Scientist: The target is a ToxN/AbiQ family toxin from a clostridial type III toxin-antitoxin system: MKIAFYNVDLDYIDYLKKFESAHRGFTRVPNVQYRSGNNKFFYGTVLNIQRIDYFVPISSKQHNREDDIQIKPKNDKYCKEYATLRFVYMLPIPHQCITMLNISEISNNIQKERVRKEFAYCWKFKT

The starting nanobody, numbered sequentially, is: QVQLVESGGGSVQAGGSLRLSCAASGTTSSIFSMGWFRQAPGKEREGVAALEVKDGDTYYADSVKGRFTVSLDNAKNTVYLQMNSLKPEDTALYYCAAELPKPGTPPILSEFDYWGQGTQVTVSA

A model of the two together, with the target as the first chain:
Amino acid sequence: MKIAFYNVDLDYIDYLKKFESAHRGFTRVPNVQYRSGNNKFFYGTVLNIQRIDYFVPISSKQHNREDDIQIKPKNDKYCKEYATLRFVYMLPIPHQCITMLNISEISNNIQKERVRKEFAYCWKFKT
Amino acid sequence: QVQLVESGGGSVQAGGSLRLSCAASGTTSSIFSMGWFRQAPGKEREGVAALEVKDGDTYYADSVKGRFTVSLDNAKNTVYLQMNSLKPEDTALYYCAAELPKPGTPPILSEFDYWGQGTQVTVSA
Repeated sequence: MKIAFYNVDLDYIDYLKKFESAHRGFTRVPNVQYRSGNNKFFYGTVLNIQRIDYFVPISSKQHNREDDIQIKPKNDKYCKEYATLRFVYMLPIPHQCITMLNISEISNNIQKERVRKEFAYCWKFKT
Repeated sequence: QVQLVESGGGSVQAGGSLRLSCAASGTTSSIFSMGWFRQAPGKEREGVAALEVKDGDTYYADSVKGRFTVSLDNAKNTVYLQMNSLKPEDTALYYCAAELPKPGTPPILSEFDYWGQGTQVTVSA
């Protein structure tokens, strides 16, 4: 799998939640939709174990766990509006359930520019 | 090393409430999450609720959503389970558990590392 931003099949996420709930009792599979209805993007592949690719959710919220990576495209120490790569919530995702995000095809120019800068930042940290 | 001591179990009638407590001691500063599990006679142990210590995120089994609330008192290293609207099917031995961080392991694959001895909850019809 190519290192990129991706969209994830929501039915697959629901399957994972149900599978984990059936075996554990509750699920910690992250919510992948914002309250607005827009989907969170994933970054990957960051890990391949036994032919299973792992992908990291990108949160618009600020998080500072030791295994989080803050995406600060302006490299400004006062930047409060950064996104976070949440490695603790990485997921195994089959290739048929993930679609590469084509940044150039994003219709909203403000969103496109923000996503392009976030990807350029993440490219520096190729895991 | 982490030690977990549960308290607050007992007998109540259906519709009643109980509050379980779990005091954690030892090397508690490294705990990633704390949770509650239960095991009824003849059934497998199941997760009931969990809480991530740093971010405060909570997770619930579908069977207890809206009735049970997990919370944490960081100053006392104590996690609570408030159980409201109790039903006979909630009767079980309730265990507190603690989970250490496991870099590179997603929560879907992670196991809880430390367990208490359990506290009995009995709900009469």

Colleague: All structures and binding outcomes here are computational predictions, and none has been measured.

Scientist: The first round is S110Q, in CDR3. The serine's backbone hydrogen-bonds to the target's Arg24. What happens?

Colleague: Predicted affinity is lower. Glutamine only grazes the target's Arg24 and Arg28, and binder Glu52 loses its salt bridge to target Arg65. The longer side chain may fit this spot poorly.

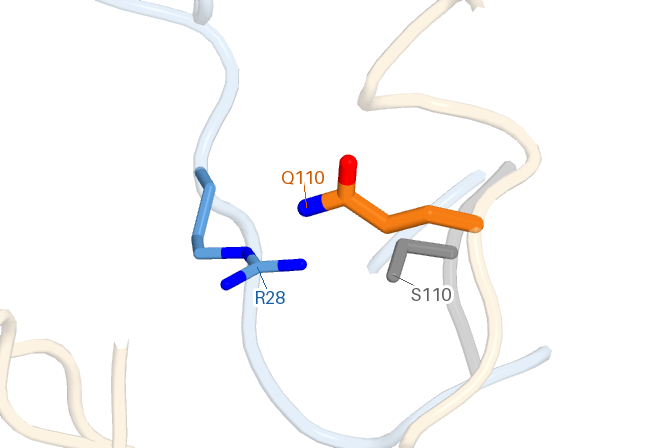
S110Q near Arg28, with the old side chain gray, the new one orange and target residues blue. Each close-up shows one of several predicted models, with close polar atoms joined by dashes; the description keeps to bonds found in a majority of the models.

Scientist: What about K54R with D57E, in CDR2? The lysine rests against the target's Arg65, and the aspartate brushes its Tyr89.

Colleague: The prediction is about level. Arginine adds hydrogen bonds to target Asn64, while glutamate finds no lasting partner. Binder Ser33 and Glu52 lose polar contacts, so gains and losses may cancel.

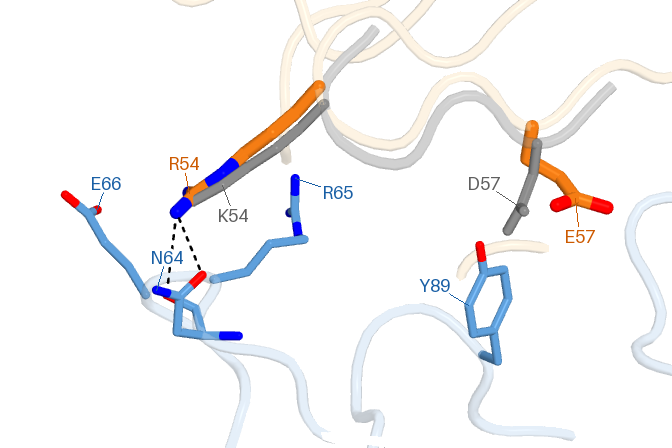
K54R and D57E with target Asn64, Arg65 and Tyr89.

Scientist: And L109I? This CDR3 leucine lightly touches the target's Arg24 and Tyr54.

Colleague: The score hardly moves. Isoleucine just skims target Arg24, and a similar hydrophobic side chain seems to serve equally well.

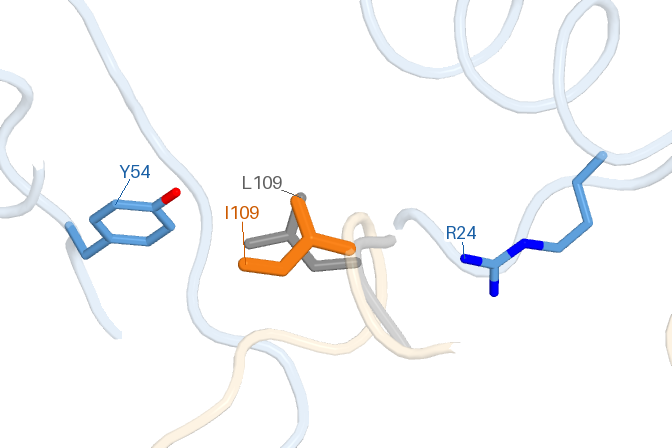
L109I beside target Arg24 and Tyr54.

Scientist: In CDR2, Y59D replaces a tyrosine that lies against the target's Phe26 and Arg28 and hydrogen-bonds to its Tyr89.

Colleague: It comes out far behind in the prediction, with no reliable binding arrangement. Aspartate probably cannot replace the ring's broad surface or reach as far.

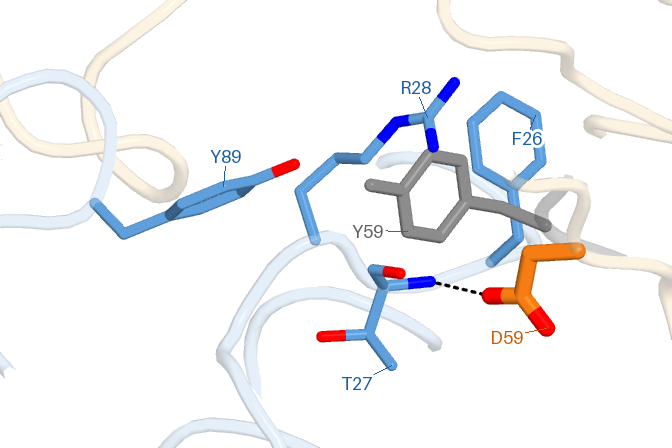
Y59D with target Phe26, Arg28 and Tyr89.

Scientist: How does L109D fare, at the leucine that brushes the target's Arg24 and Tyr54?

Colleague: It is far inferior by the score, and no convincing complex emerges. Such light contacts don't explain that. Since isoleucine is tolerated, hydrophobic character here may support the loop's shape.

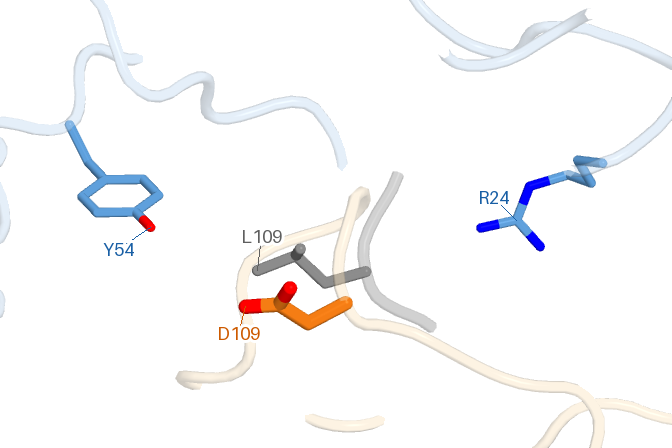
L109D beside target Arg24 and Tyr54.

Scientist: Next is E52D, in CDR2. The glutamate forms a salt bridge with the target's Arg65 and a hydrogen bond with its Tyr89.

Colleague: Predicted affinity is much higher, and this becomes the parent sequence. Aspartate keeps the salt bridge, and binder Asp57 now bonds to target Tyr89. Binder Pro106 gains hydrophobic contacts, although Pro107 loses its hold on target Arg24 and Arg28. The shorter acid may let the loops settle more favorably.

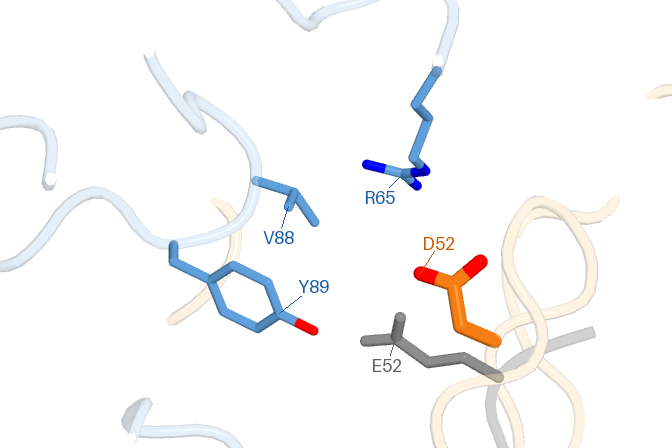
E52D with target Arg65, Val88 and Tyr89.

Scientist: Then P106F, in CDR3? The proline now nestles against the target's Leu47, Ile49, Tyr54 and Met90.

Colleague: That falls far behind in the prediction. Phenylalanine touches target Tyr54 and Pro92 but loses the other three, and the neighboring binder residues shed contacts too. Proline's compactness or rigidity probably suits this patch.

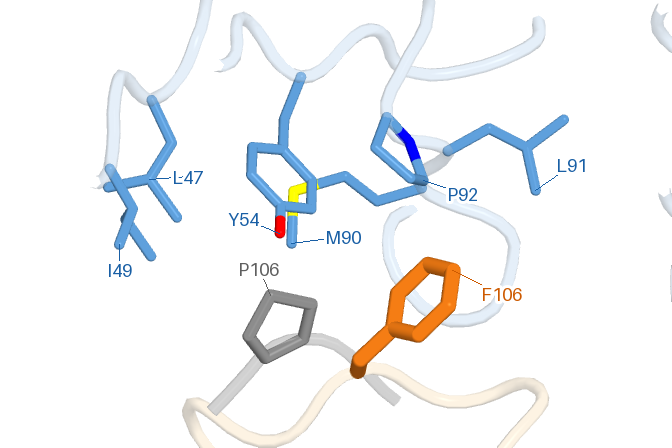
P106F among target Leu47, Ile49, Tyr54, Met90 and Pro92.

Scientist: Suppose A50W comes with E99Y. The alanine sits against the target's Phe26, and the glutamate forms a salt bridge with its Arg28.

Colleague: Predicted affinity is much lower, and the binder has no dependable placement. Tryptophan may crowd the target's Phe26, and tyrosine removes the charge facing its Arg28. Either or both could be responsible.

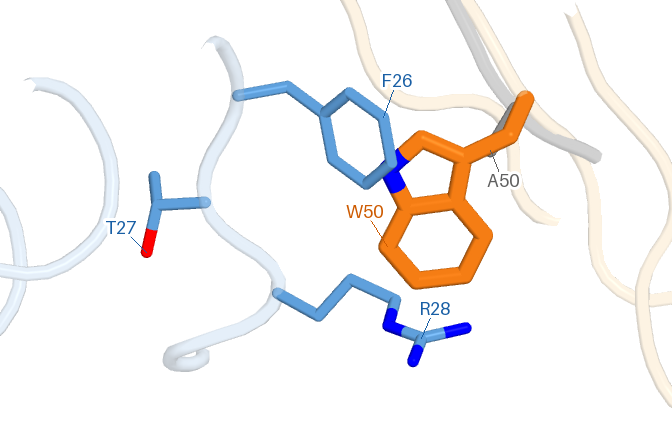
A50W, laid onto the parent's pose, near target Phe26, Thr27 and Arg28.

Scientist: What does S33V do? This CDR1 serine hydrogen-bonds to the target's Arg28.

Colleague: The variant is inferior by the score. Valine has no hydroxyl and makes only glancing contact with that arginine, so the lost bond is a likely cause.

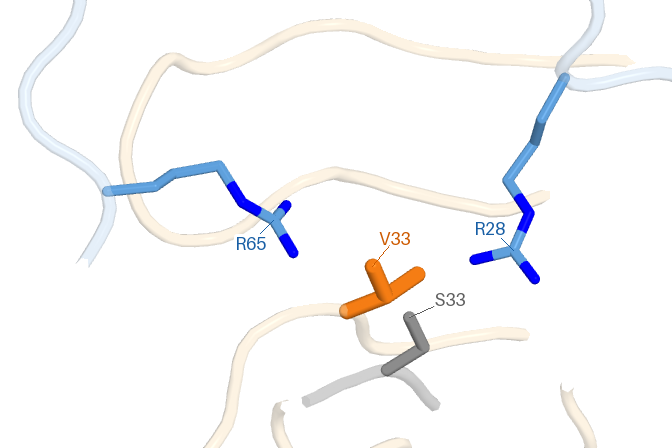
S33V with target Arg28 and Arg65.

Scientist: Consider F112N, where the CDR3 phenylalanine leans on the target's Phe26.

Colleague: It comes out far behind in the prediction. Asparagine makes no persistent contact with the target, which suggests that the pairing of aromatic rings matters.

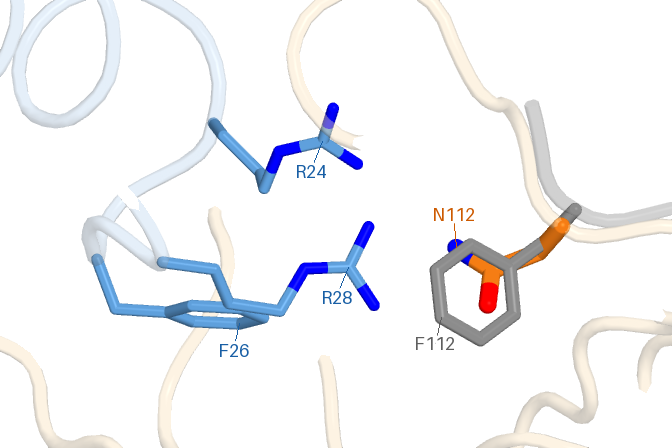
F112N near target Arg24, Phe26 and Arg28.

Scientist: And P106G together with F112L? The proline covers the target's hydrophobic patch around Tyr54 and Met90, and the phenylalanine meets its Phe26.

Colleague: The pair is far inferior by the score, with no trustworthy pose. Glycine may loosen the loop and leucine gives up the aromatic ring, but their effects cannot be separated.

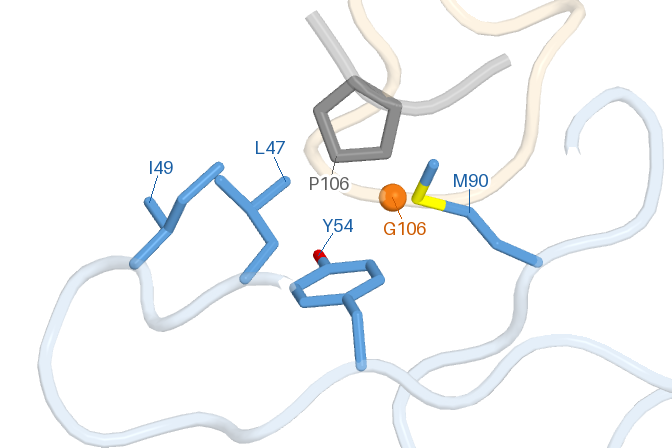
P106G, laid onto the parent's pose, with target Leu47, Ile49, Tyr54 and Met90.

Scientist: How about P107Y? This CDR3 proline contacts the target's Val88 and Met90.

Colleague: It comes out ahead in the prediction and becomes the parent sequence. Tyrosine lies against the target's Arg28, Val88 and Tyr89 and hydrogen-bonds to its Arg65, while the backbone bonds to target Arg24 and Val88. Unlike proline, it has a backbone NH to donate, which may help alongside the larger ring. Binder Glu111 also gains a salt bridge to target Arg24.

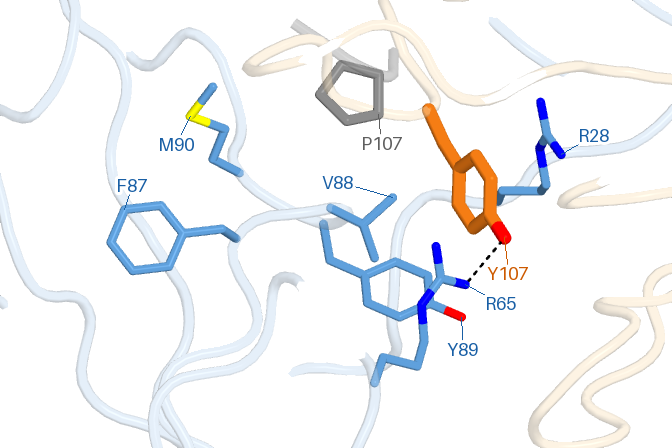
P107Y with target Arg28, Arg65, Val88, Tyr89 and Met90.

Scientist: Y107Q then replaces that tyrosine, which touches the target's Arg24, Arg28, Arg65, Val88 and Tyr89.

Colleague: Predicted affinity is lower. Glutamine keeps the backbone bond to target Val88 and still touches Val88 and Arg28, but loses the other three. A backbone NH alone apparently does not match what tyrosine offers.

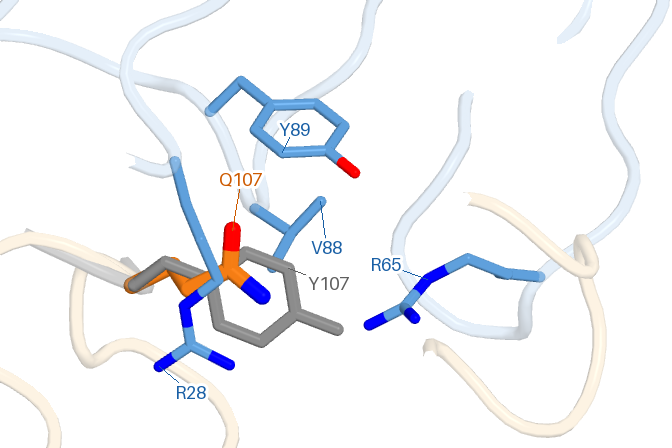
Y107Q with target Arg28, Arg65, Val88 and Tyr89.

Scientist: What of E99D, shortening the CDR3 acid paired with the target's Arg28?

Colleague: By the score, it is inferior. Aspartate retains the salt bridge, though binder Glu111 loses its own to target Arg24. The contacts don't clearly explain the drop, but glutamate's reach may give better geometry.

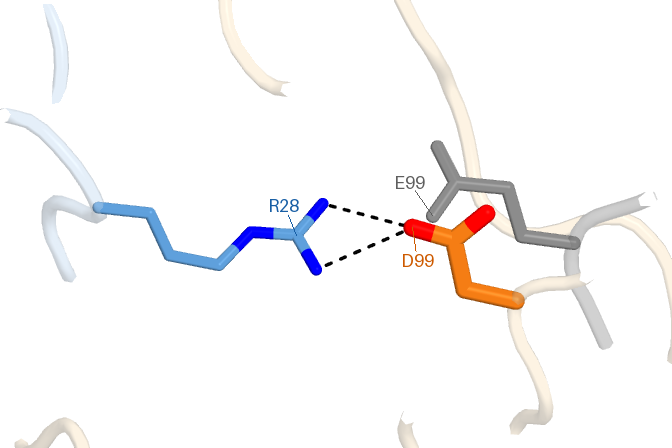
E99D facing target Arg28.

Scientist: Take Y107P with E111D. The tyrosine spans the target's Arg28, Arg65, Val88 and Tyr89, and the glutamate pairs with its Arg24.

Colleague: This comes out behind in the prediction. Aspartate keeps the salt bridge, whereas proline touches only target Val88. That fits the earlier preference for tyrosine, although E111D may contribute.

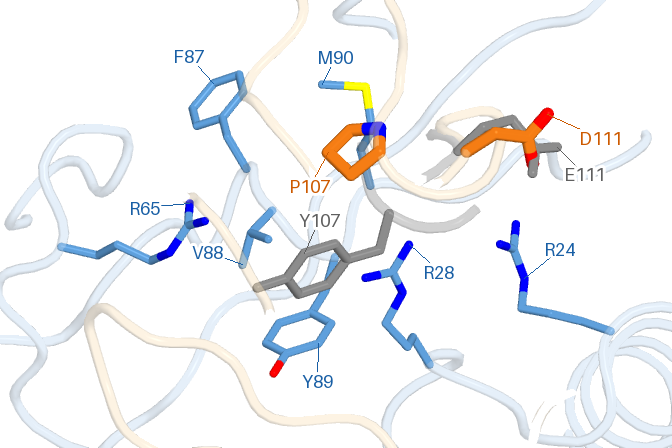
Y107P and E111D with target Arg24, Arg28, Arg65, Val88 and Tyr89.

Scientist: Does T105A matter? The CDR3 threonine only grazes the target's Val88.

Colleague: Predicted affinity is essentially unchanged, so the parent sequence stays. Alanine has no regular target partner, and this side chain seems peripheral.

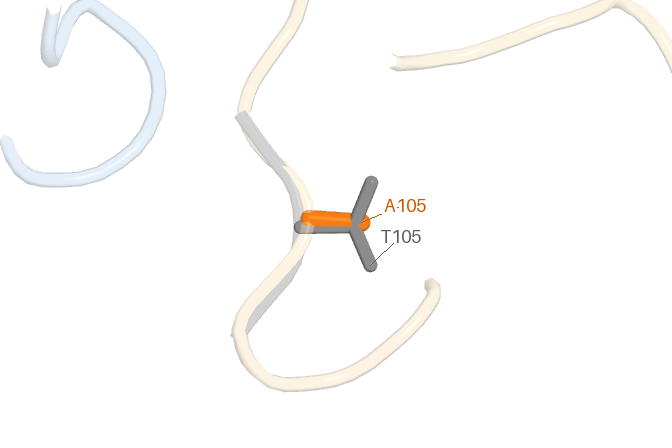
T105A, with no target residue close enough to be drawn.

Scientist: What about F32Q in CDR1 with D55E in CDR2? The phenylalanine skims the target's Arg65 and Asp67. The aspartate touches its Arg65 and forms a salt bridge with its Arg86.

Colleague: The pair is superior by the score and is carried forward. Glutamine rests on target Arg65 and hydrogen-bonds to it. Glutamate keeps the old contacts and adds a hydrogen bond to target His63, despite approaching the like-charged Asp68. The added polar bonds may explain the gain, but neither edit can be credited alone.

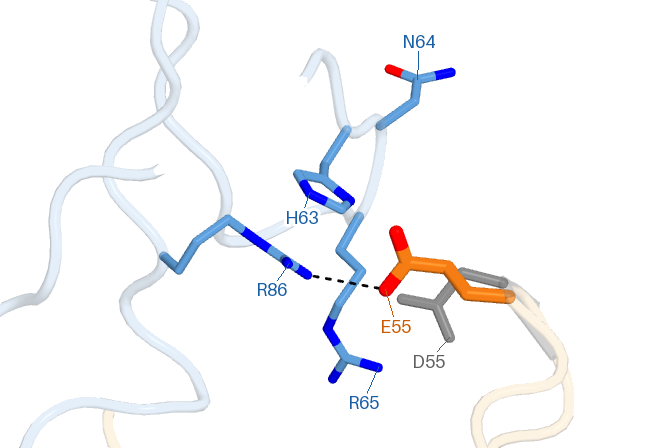
D55E with target His63, Asn64, Arg65 and Arg86.

Scientist: Which design is best overall?

Colleague: The one carrying F32Q, E52D, D55E and P107Y, which is far ahead of the start in the prediction and has a confidently modelled interface: QVQLVESGGGSVQAGGSLRLSCAASGTTSSIQSMGWFRQAPGKEREGVAALDVKEGDTYYADSVKGRFTVSLDNAKNTVYLQMNSLKPEDTALYYCAAELPKPGTPYILSEFDYWGQGTQVTVSA

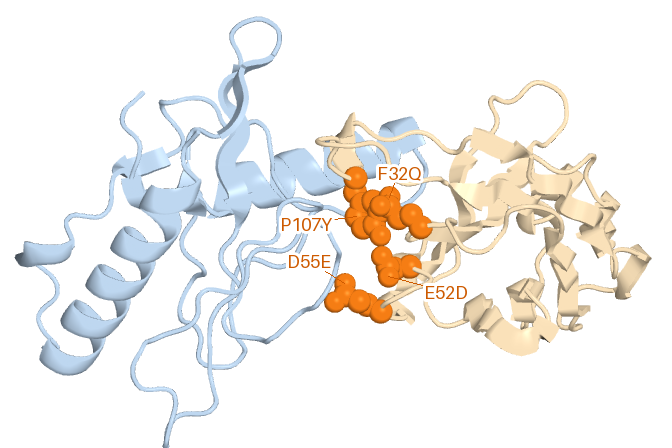
The final complex, with the target pale blue, the binder pale orange and side chains that differ from the start as orange spheres.

Scientist: So what does this target want from a binder?

Colleague: The predictions favor aromatic rings at binder positions 59 and 112 around the target's Phe26, and tyrosine at 107 against its Arg28, Val88 and Tyr89. They also favor proline at 106, near target Met90, and a hydrophobic side chain at 109.

The target's arginines call for polar partners of suitable length. Binder Asp52 serves target Arg65, while binder Glu99 and Ser33 serve target Arg28. Binder Gln32 and Glu55 are favored as a pair, facing target Arg65 and Arg86, and serine is preferred over glutamine at 110.

The predictions argue against swapping the aromatic rings for smaller polar residues, putting an acid at 109 or a bulky ring at 106, or enlarging 50 and 99 together. Keeping a charge is no guarantee either, since the shorter acid is favored at 52 and the longer one at 99.